Student: What is the target, and where is its binding site?

Tutor: It is a colicin D immunity protein domain-containing protein from Actinomycetes, possibly just one domain of it. The site is mostly helical, with some loop residues, and mixes charged and nonpolar side chains.

Student: Here is the target: MSVLERYRSLLCEEYGEELTTRIFDDPAFLNFVAEMHELEGGELDGVACEVAFHLVEHLDDNPGDSANDAYAELRRRLHPRGSA

And the starting binder, a nanobody: EVQLVESGGGLVQAGGSLRLSCVASGITIEDENMAWYRQPPGNERDWVATIRKRRTLYADSVKGRFTVSRDNAKNTLYLQMNSLEPEDTATYYCWDFYDQIWGQGTLVTVSS

Predicted starting complex, target first:
Amino acid sequence: MSVLERYRSLLCEEYGEELTTRIFDDPAFLNFVAEMHELEGGELDGVACEVAFHLVEHLDDNPGDSANDAYAELRRRLHPRGSA
Amino acid sequence: EVQLVESGGGLVQAGGSLRLSCVASGITIEDENMAWYRQPPGNERDWVATIRKRRTLYADSVKGRFTVSRDNAKNTLYLQMNSLEPEDTATYYCWDFYDQIWGQGTLVTVSS
């Protein structure tokens, strides 16, 4: 089982399937992970896990937010100067 | 300025244990999303473990053998490595997710 698949299972157990699925099945999720991997380097599955963890936790803490709100918040944190 | 400094690496025999430290300055590590990565010689950096406020996740290759913890009073992240194998040989880095800061790394060599 890949690290990402293990993360999905753990996040489902901790935060519930609905929140977890909202991130993992969002087509924008993998594109955002790829963006992060290009900028940060490192192992792709590890980057994906850290991003997924952050996004699902964000939705749990902010029940009115959408997945797009979570992406925007994380992008701002990770690229304060960095879109260039 | 945010800095992370790893230490505790060295040469150890297979089956042995080692504890790595990552001392942070310029940030408070309490509740930060932090991680350990490792880079085996000649290979890409590989994820080891991530710690958040209430949860820690581990790569399958280290689960049950490695434990991440933090000491907020010392502003230090730890990686306890038990049952070490030659495949664990790598430079180990701590990483602060939100500030995108890496430490300089500490080398762990596991000999058979």
């Amino acid at each position: 089982m890949s690290v990402l698949e293990r993360y999905r299972s753990l996040l489902c157990e901790e935060y519930g399937e609905e929140l977890t699925t909202r991130i993992f099945d969002d087509p924008a999720f993998l594109n955002f992970v790829a963006e992060m991997h290009e900028l940060e380097g490192g192992e792709l599955d590890g980057v994906a896990c850290e991003v997924a963890f952050h996004l699902v936790e964000h939705l749990d803490d902010n029940p009115g937010d959408s997945a797009n709100d979570a992406y925007a918040e994380l992008r701002r944190r990770l690229h304060p100067r960095g879109s260039a | 300025e945010v800095q992370l400094v790893e230490s505790g690496g060295g040469l150890v025999q297979a089956g042995g244990s080692l504890r790595l430290s990552c001392v942070a300055s310029g940030i408070t590590i309490e509740d930060e999303n932090m991680a350990w990565y490792r880079q085996p010689p000649g290979n890409e950096r590989d994820w080891v473990a991530t710690i958040r406020k209430r949860r820690t996740l581990y790569a399958d290759s280290v689960k049950g053998r490695f434990t991440v913890s933090r000491d907020n009073a010392k502003n230090t992240l730890y990686l306890q490595m038990n049952s070490l194998e030659p495949e664990d040989t790598a430079t180990y880095y701590c990483w602060d997710f939100y500030d995108q800061i890496w430490g300089q790394g500490t080398l762990v060599t596991v000999s058979s």

How should I read the results?

Tutor: Every structure and binding outcome here is computed, with no measurement behind it. Numbering runs sequentially along each chain, without an antibody scheme. Each round makes swaps in the binder and compares the result with the baseline, the best design so far. The starting design has no reliably predicted placement on the target.

Student: Is Tyr98Glu, in CDR3, beneficial, detrimental or neutral?

Tutor: Neutral, by prediction. An aromatic ring gives way to a negative charge, but neither version settles on the target, and the baseline stays.

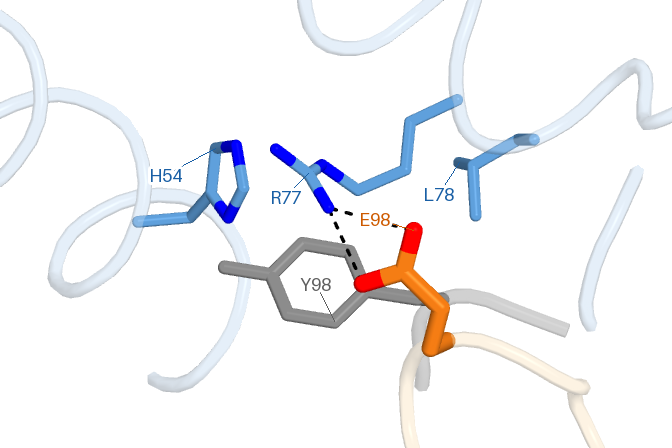
Tyr98Glu with the target's His54, Arg77 and Leu78, showing the old side chain in gray, the new one in orange and target residues in blue. These views use one predicted model apiece and draw its polar contacts as dashes; the text follows the consensus of the predictions, so the two can differ.

Student: What happens to binding with Leu57His, in CDR2?

Tutor: Predicted binding gets weaker. Histidine is more polar than leucine, though without a dependable placement no contact explains the drop.

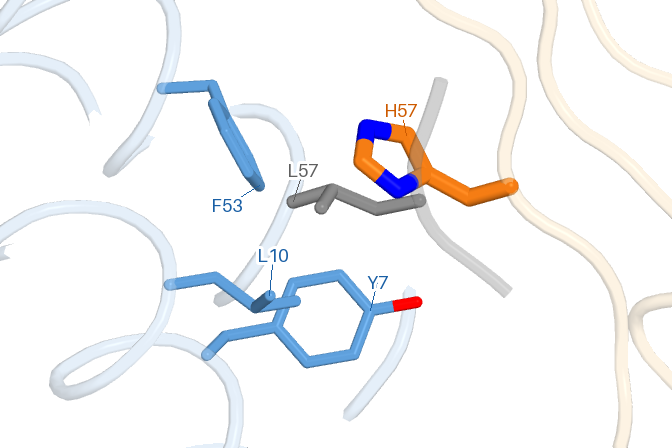
Leu57His with the target's Tyr7, Leu10 and Phe53.

Student: Does Leu57Val bind more tightly than the baseline?

Tutor: No, predicted binding is essentially unchanged. Valine is smaller but still nonpolar, which may be why it is tolerated better than histidine. The placement stays uncertain, and Leu57 remains.

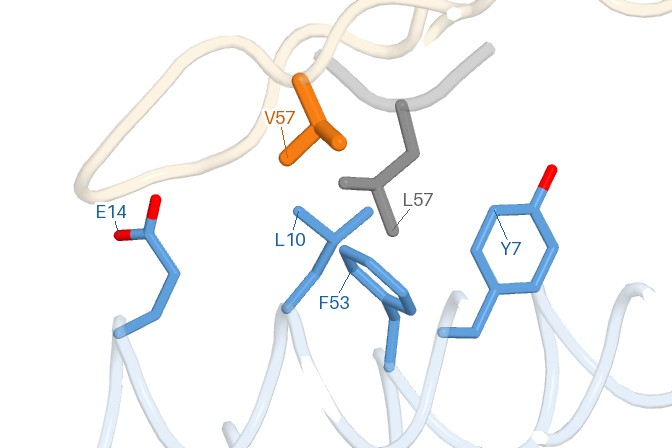
Leu57Val with the target's Tyr7, Leu10, Glu14 and Phe53.

Student: How would binding shift with Asn33Arg in CDR1, plus Phe97Leu and Asp99Glu in CDR3?

Tutor: It would likely weaken. These add a positive charge, remove a ring and lengthen an acid. With no trustworthy contacts, I cannot single out a cause.

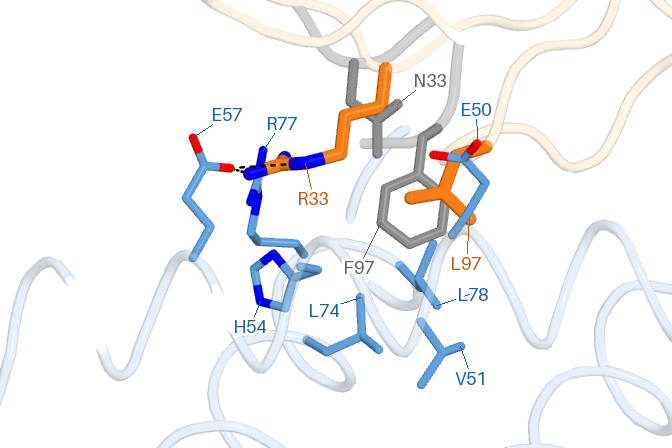
Phe97Leu and Asn33Arg with target residues including Glu50, Val51, His54 and Glu57.

Student: Weaker or stronger: Ala59Ile in CDR2, with Trp95Met and Tyr98Asn in CDR3?

Tutor: Weaker, in the prediction. One position gains bulk and two lose aromatic rings, but the binder remains unplaced and their effects cannot be separated.

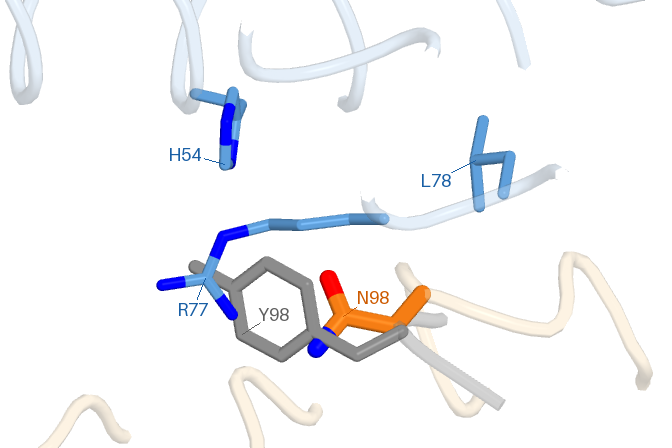
Tyr98Asn with the target's His54, Arg77 and Leu78.

Student: How would you label Arg55Tyr in CDR2, with Tyr98Gln and Gln100Arg in CDR3?

Tutor: Detrimental, as computed. A positive charge leaves CDR2, while CDR3 gains one and loses a ring. There is still no reliable interface to interpret.

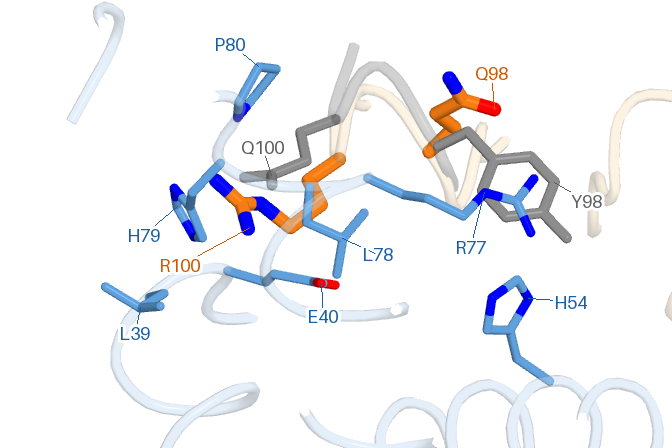
Gln100Arg and Tyr98Gln with target residues including Glu40, His54, Arg77 and His79.

Student: What happens with Tyr98Gln alone?

Tutor: Nothing really; predicted binding is roughly unchanged, and the placement is still unresolved. That suggests the previous drop involves the other swaps or their combination. Tyr98 stays.

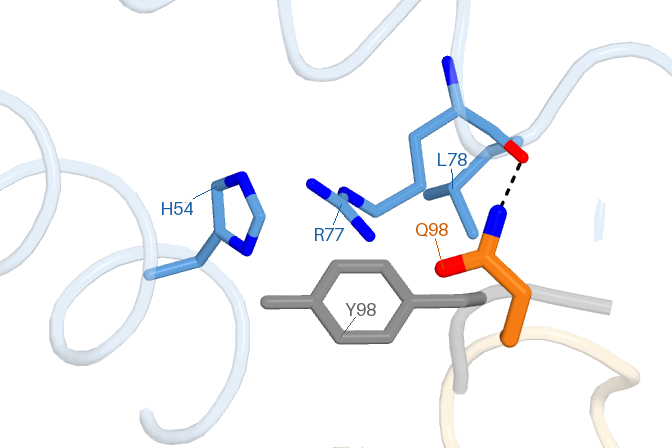
Tyr98Gln with the target's His54, Arg77 and Leu78.

Student: Does Arg55Gly bind more tightly?

Tutor: No, binding is predicted to be weaker. Glycine removes the charged side chain and loosens the backbone. Both designs lacking Arg55 fare worse, hinting that its charge suits this acidic target, though neither offers contacts to confirm that.

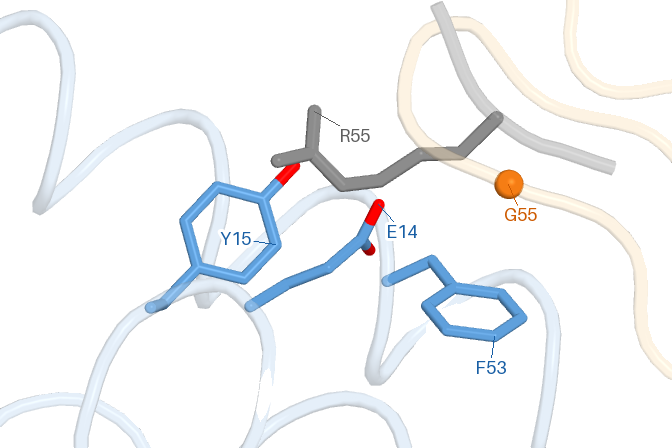
Arg55Gly with the target's Glu14, Tyr15 and Phe53.

Student: How would binding shift with Ala35Ser, in CDR1?

Tutor: It would probably not shift. Serine adds only a hydroxyl group, the binder finds no settled position, and Ala35 stays.

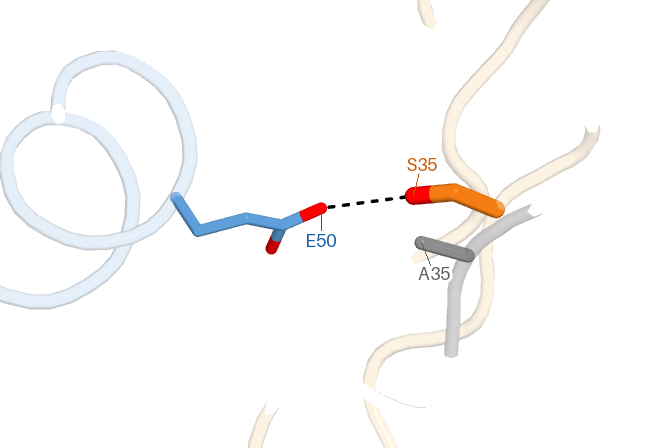
Ala35Ser with the target's Glu50.

Student: Weaker or stronger: Ala35Tyr, with Thr50Asn and Leu57Ser in CDR2?

Tutor: Weaker, according to the prediction. A tiny side chain becomes bulky and two others become more polar. Crowding or lost nonpolar surface could matter, but the structures are too uncertain to say.

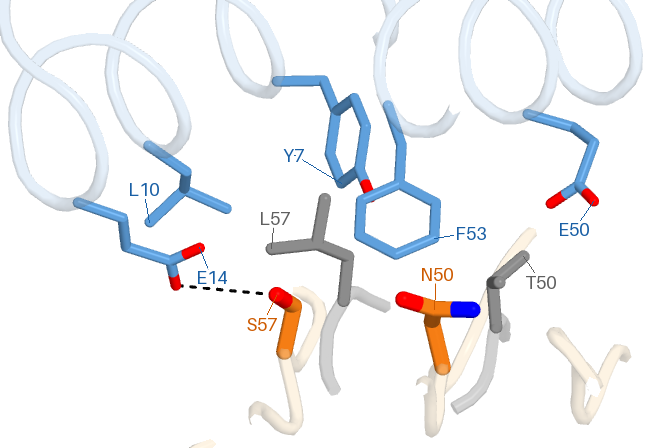
Leu57Ser and Thr50Asn with target residues including Tyr7, Leu10, Glu50 and Phe53.

Student: Which label fits Asn33Lys?

Tutor: Detrimental, as modelled, again with no reliable contacts. Like the earlier set containing Asn33Arg, it suggests that positive charge does not help just anywhere, even against an acidic target.

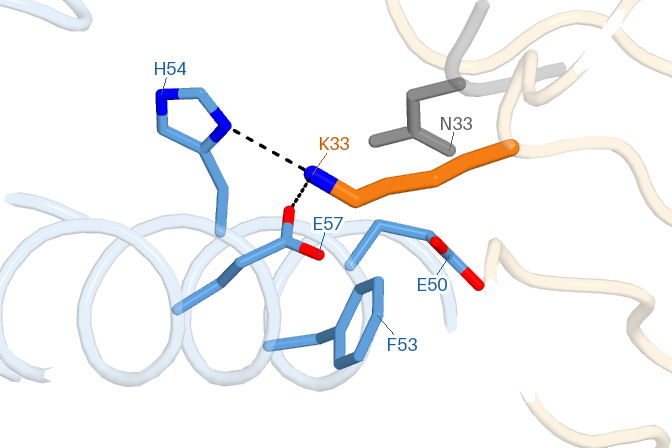
Asn33Lys with the target's Glu50, Phe53, His54 and Glu57.

Student: What happens if we go with Gln100Arg alone?

Tutor: Predicted binding improves, and the binder now has a credible placement. Arg100 lies against the target's Glu40, forms a salt bridge with it, and hydrogen-bonds to the backbone of the target's His79. Its charge and reach plausibly anchor CDR3 in a way neutral glutamine cannot. The same swap appears in an earlier losing set, so companions can mask a gain. This design becomes the baseline.

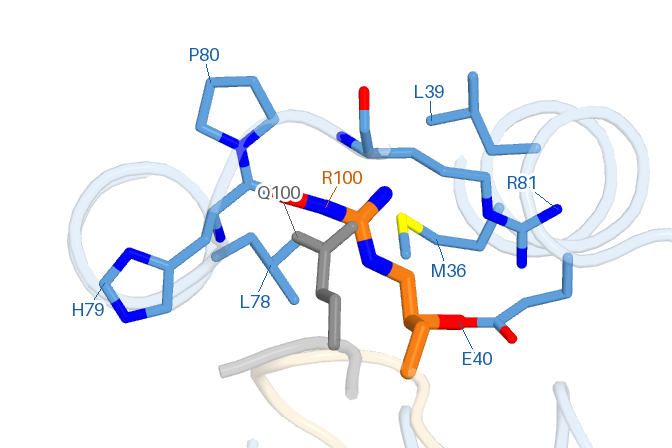
Gln100Arg with target residues including Met36, Glu40, Leu78 and His79.

Student: Does Asp99Ala bind more tightly than this baseline?

Tutor: No, predicted binding is essentially unchanged. Asp99 touches and hydrogen-bonds to the target's His79; alanine keeps the touch but loses the bond. The binder's Tyr98 also loses contact with the target's Leu74. Neither interaction seems decisive here, and the baseline keeps Asp99.

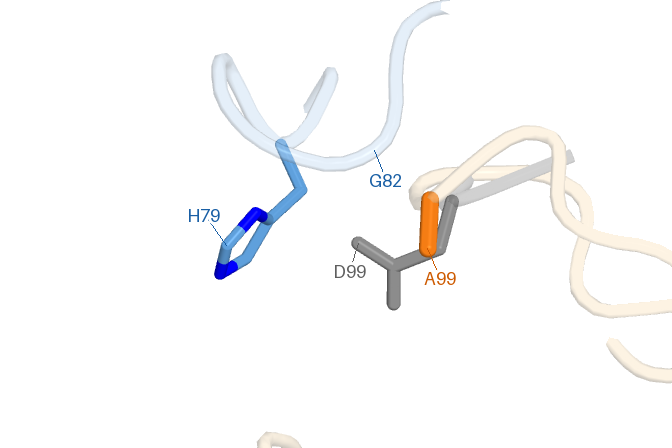
Asp99Ala with the target's His79 and Gly82.

Student: How would binding shift with Asn33Leu?

Tutor: It would probably strengthen. Asn33 only grazes the target's Glu50, whereas leucine nestles against Glu50, Phe53 and His54. A nonpolar side chain seems to fill this spot better than polar asparagine or charged lysine, although lysine was tried on an earlier baseline.

Elsewhere, the binder's Trp95 gains a hydrogen bond to the target's Glu50, and its Asp31 a backbone hydrogen bond to the target's Arg77. In exchange, the binder's Thr50, Arg52 and Arg54 lose interactions with the target's Glu50, His54 and Asp61, respectively, and Arg52 ends up near the like-charged Arg77. Leu33 joins Arg100 in the baseline.

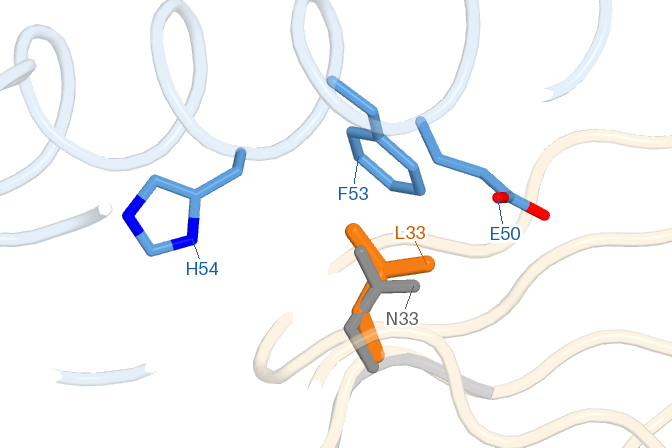
Asn33Leu with the target's Glu50, Phe53 and His54.

Student: Weaker or stronger: Phe97Gly?

Tutor: Weaker, by prediction. Phe97 rests against the target's Met36, Glu50, Val51 and Leu78, while glycine just brushes Glu50 and Leu78. The binder's Leu33 also loses the target's Phe53 and His54, though its Arg52 regains His54. Removing the side chain probably leaves a largely nonpolar patch unfilled and unsettles the neighboring contacts. Phe97 stays.

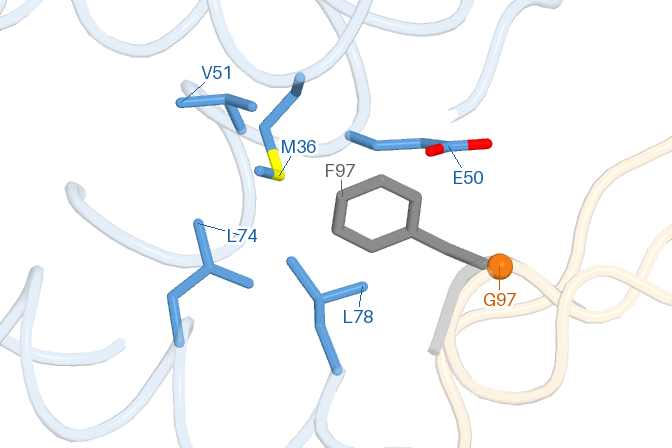
Phe97Gly with target residues including Met36, Glu50, Val51 and Leu78.

Student: Beneficial, detrimental or neutral: Leu33Gly, Thr50Arg and Phe97Tyr together?

Tutor: Detrimental, in the prediction. Gly33 keeps only a faint touch on the target's His54. Arg50 retains threonine's contact with the target's Phe53, reaches Tyr7 and forms a salt bridge with Glu50. Tyr97 hydrogen-bonds to the target's Glu40 and meets His54 and Leu74, but gives up Met36 and Val51.

The binder's Lys53 also gains a backbone hydrogen bond to the target's Glu57, and its Arg52 is no longer close to Arg77. Lost nonpolar contact may outweigh these gains, but no one swap can be blamed. The baseline stands.

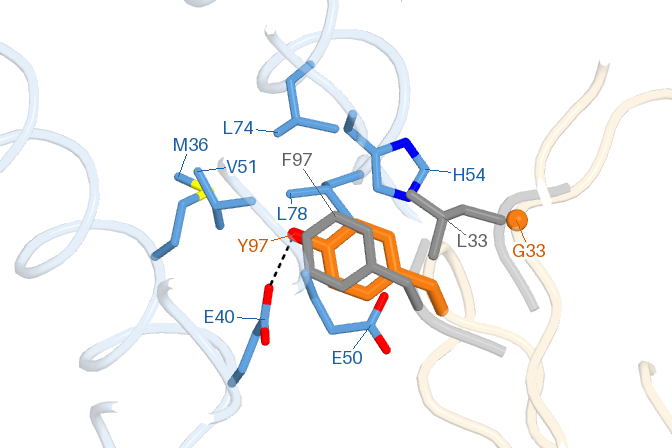
Phe97Tyr and Leu33Gly with target residues including Met36, Glu40, Val51 and His54.

Student: What happens with Arg52His in CDR2, together with Phe97Leu and Asp99Ala?

Tutor: Predicted binding improves greatly, and all three are carried forward. Arg52 touches the target's Phe53 and forms a salt bridge with Glu57, but sits near the positive Arg77. The shorter, mostly neutral His52 touches and hydrogen-bonds to Glu57 without that likely repulsion. Leu97 keeps the target's Glu50 and Val51 while releasing Met36 and Leu78. Asp99 has no persistent contact in the outgoing baseline, and Ala99 only skims the target's His79 and Arg81.

Meanwhile, the binder's Ile27 and Glu32 both reach the target's His79, the latter with a hydrogen bond. The binder's Arg54 loses salt bridges to the target's Asp60 and Asp61, and its Arg55 loses one to Glu14.

Relieving repulsion may help, but the credit belongs to the set. Arg52His is never tested alone, Asp99Ala alone is neutral on an earlier baseline, and Phe97Leu also appears in a losing combination.

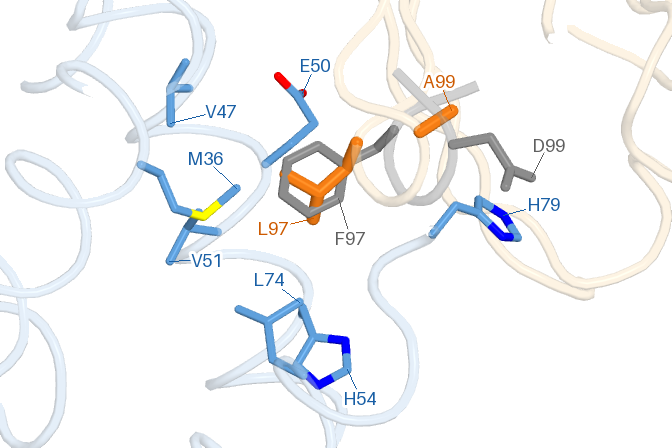
Phe97Leu and Asp99Ala with target residues including Met36, Glu50, Val51 and His79.

Student: Which design is best overall?

Tutor: The one carrying Asn33Leu, Arg52His, Phe97Leu, Asp99Ala and Gln100Arg. It is predicted to bind far better than the start, with a confidently modelled interface.

Its sequence is: EVQLVESGGGLVQAGGSLRLSCVASGITIEDELMAWYRQPPGNERDWVATIHKRRTLYADSVKGRFTVSRDNAKNTLYLQMNSLEPEDTATYYCWDLYARIWGQGTLVTVSS

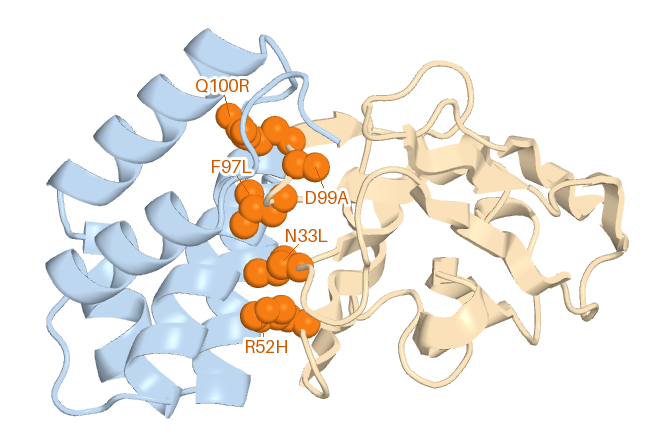
The whole final complex, with the target in pale blue, the binder in pale orange and side chains that differ from the start as orange spheres.

Student: So what does this target want from a binder?

Tutor: The predictions favor a nonpolar center with well-placed charges around it. The clearest single gains are arginine at binder position 100, pairing with the target's Glu40, and leucine at 33, covering its Glu50, Phe53 and His54. Position 97 seems to need nonpolar bulk against the target's Val51, and histidine at 52 suits Glu57 within the best combination.

Unchanged residues carry much of the modelled interface too. The binder's Trp47 and Leu57 cover the target's Tyr7 and Leu10, and its Arg55 forms salt bridges with Glu57, Asp60 and Asp61. The binder's Tyr37 and Thr50 hydrogen-bond to the target's Glu50, which Trp95 also contacts. Tyr98 lies along the target's His54, Leu74, Arg77 and Leu78, although replacing it makes little difference while the binder is unplaced.

The predictions argue against glycine at binder positions 55 or 97, lysine at 33 and histidine at 57. More tentatively, they favor avoiding a positive charge at 52 beside the target's Arg77, and keeping nonpolar contacts rather than trading them for extra polar bonds.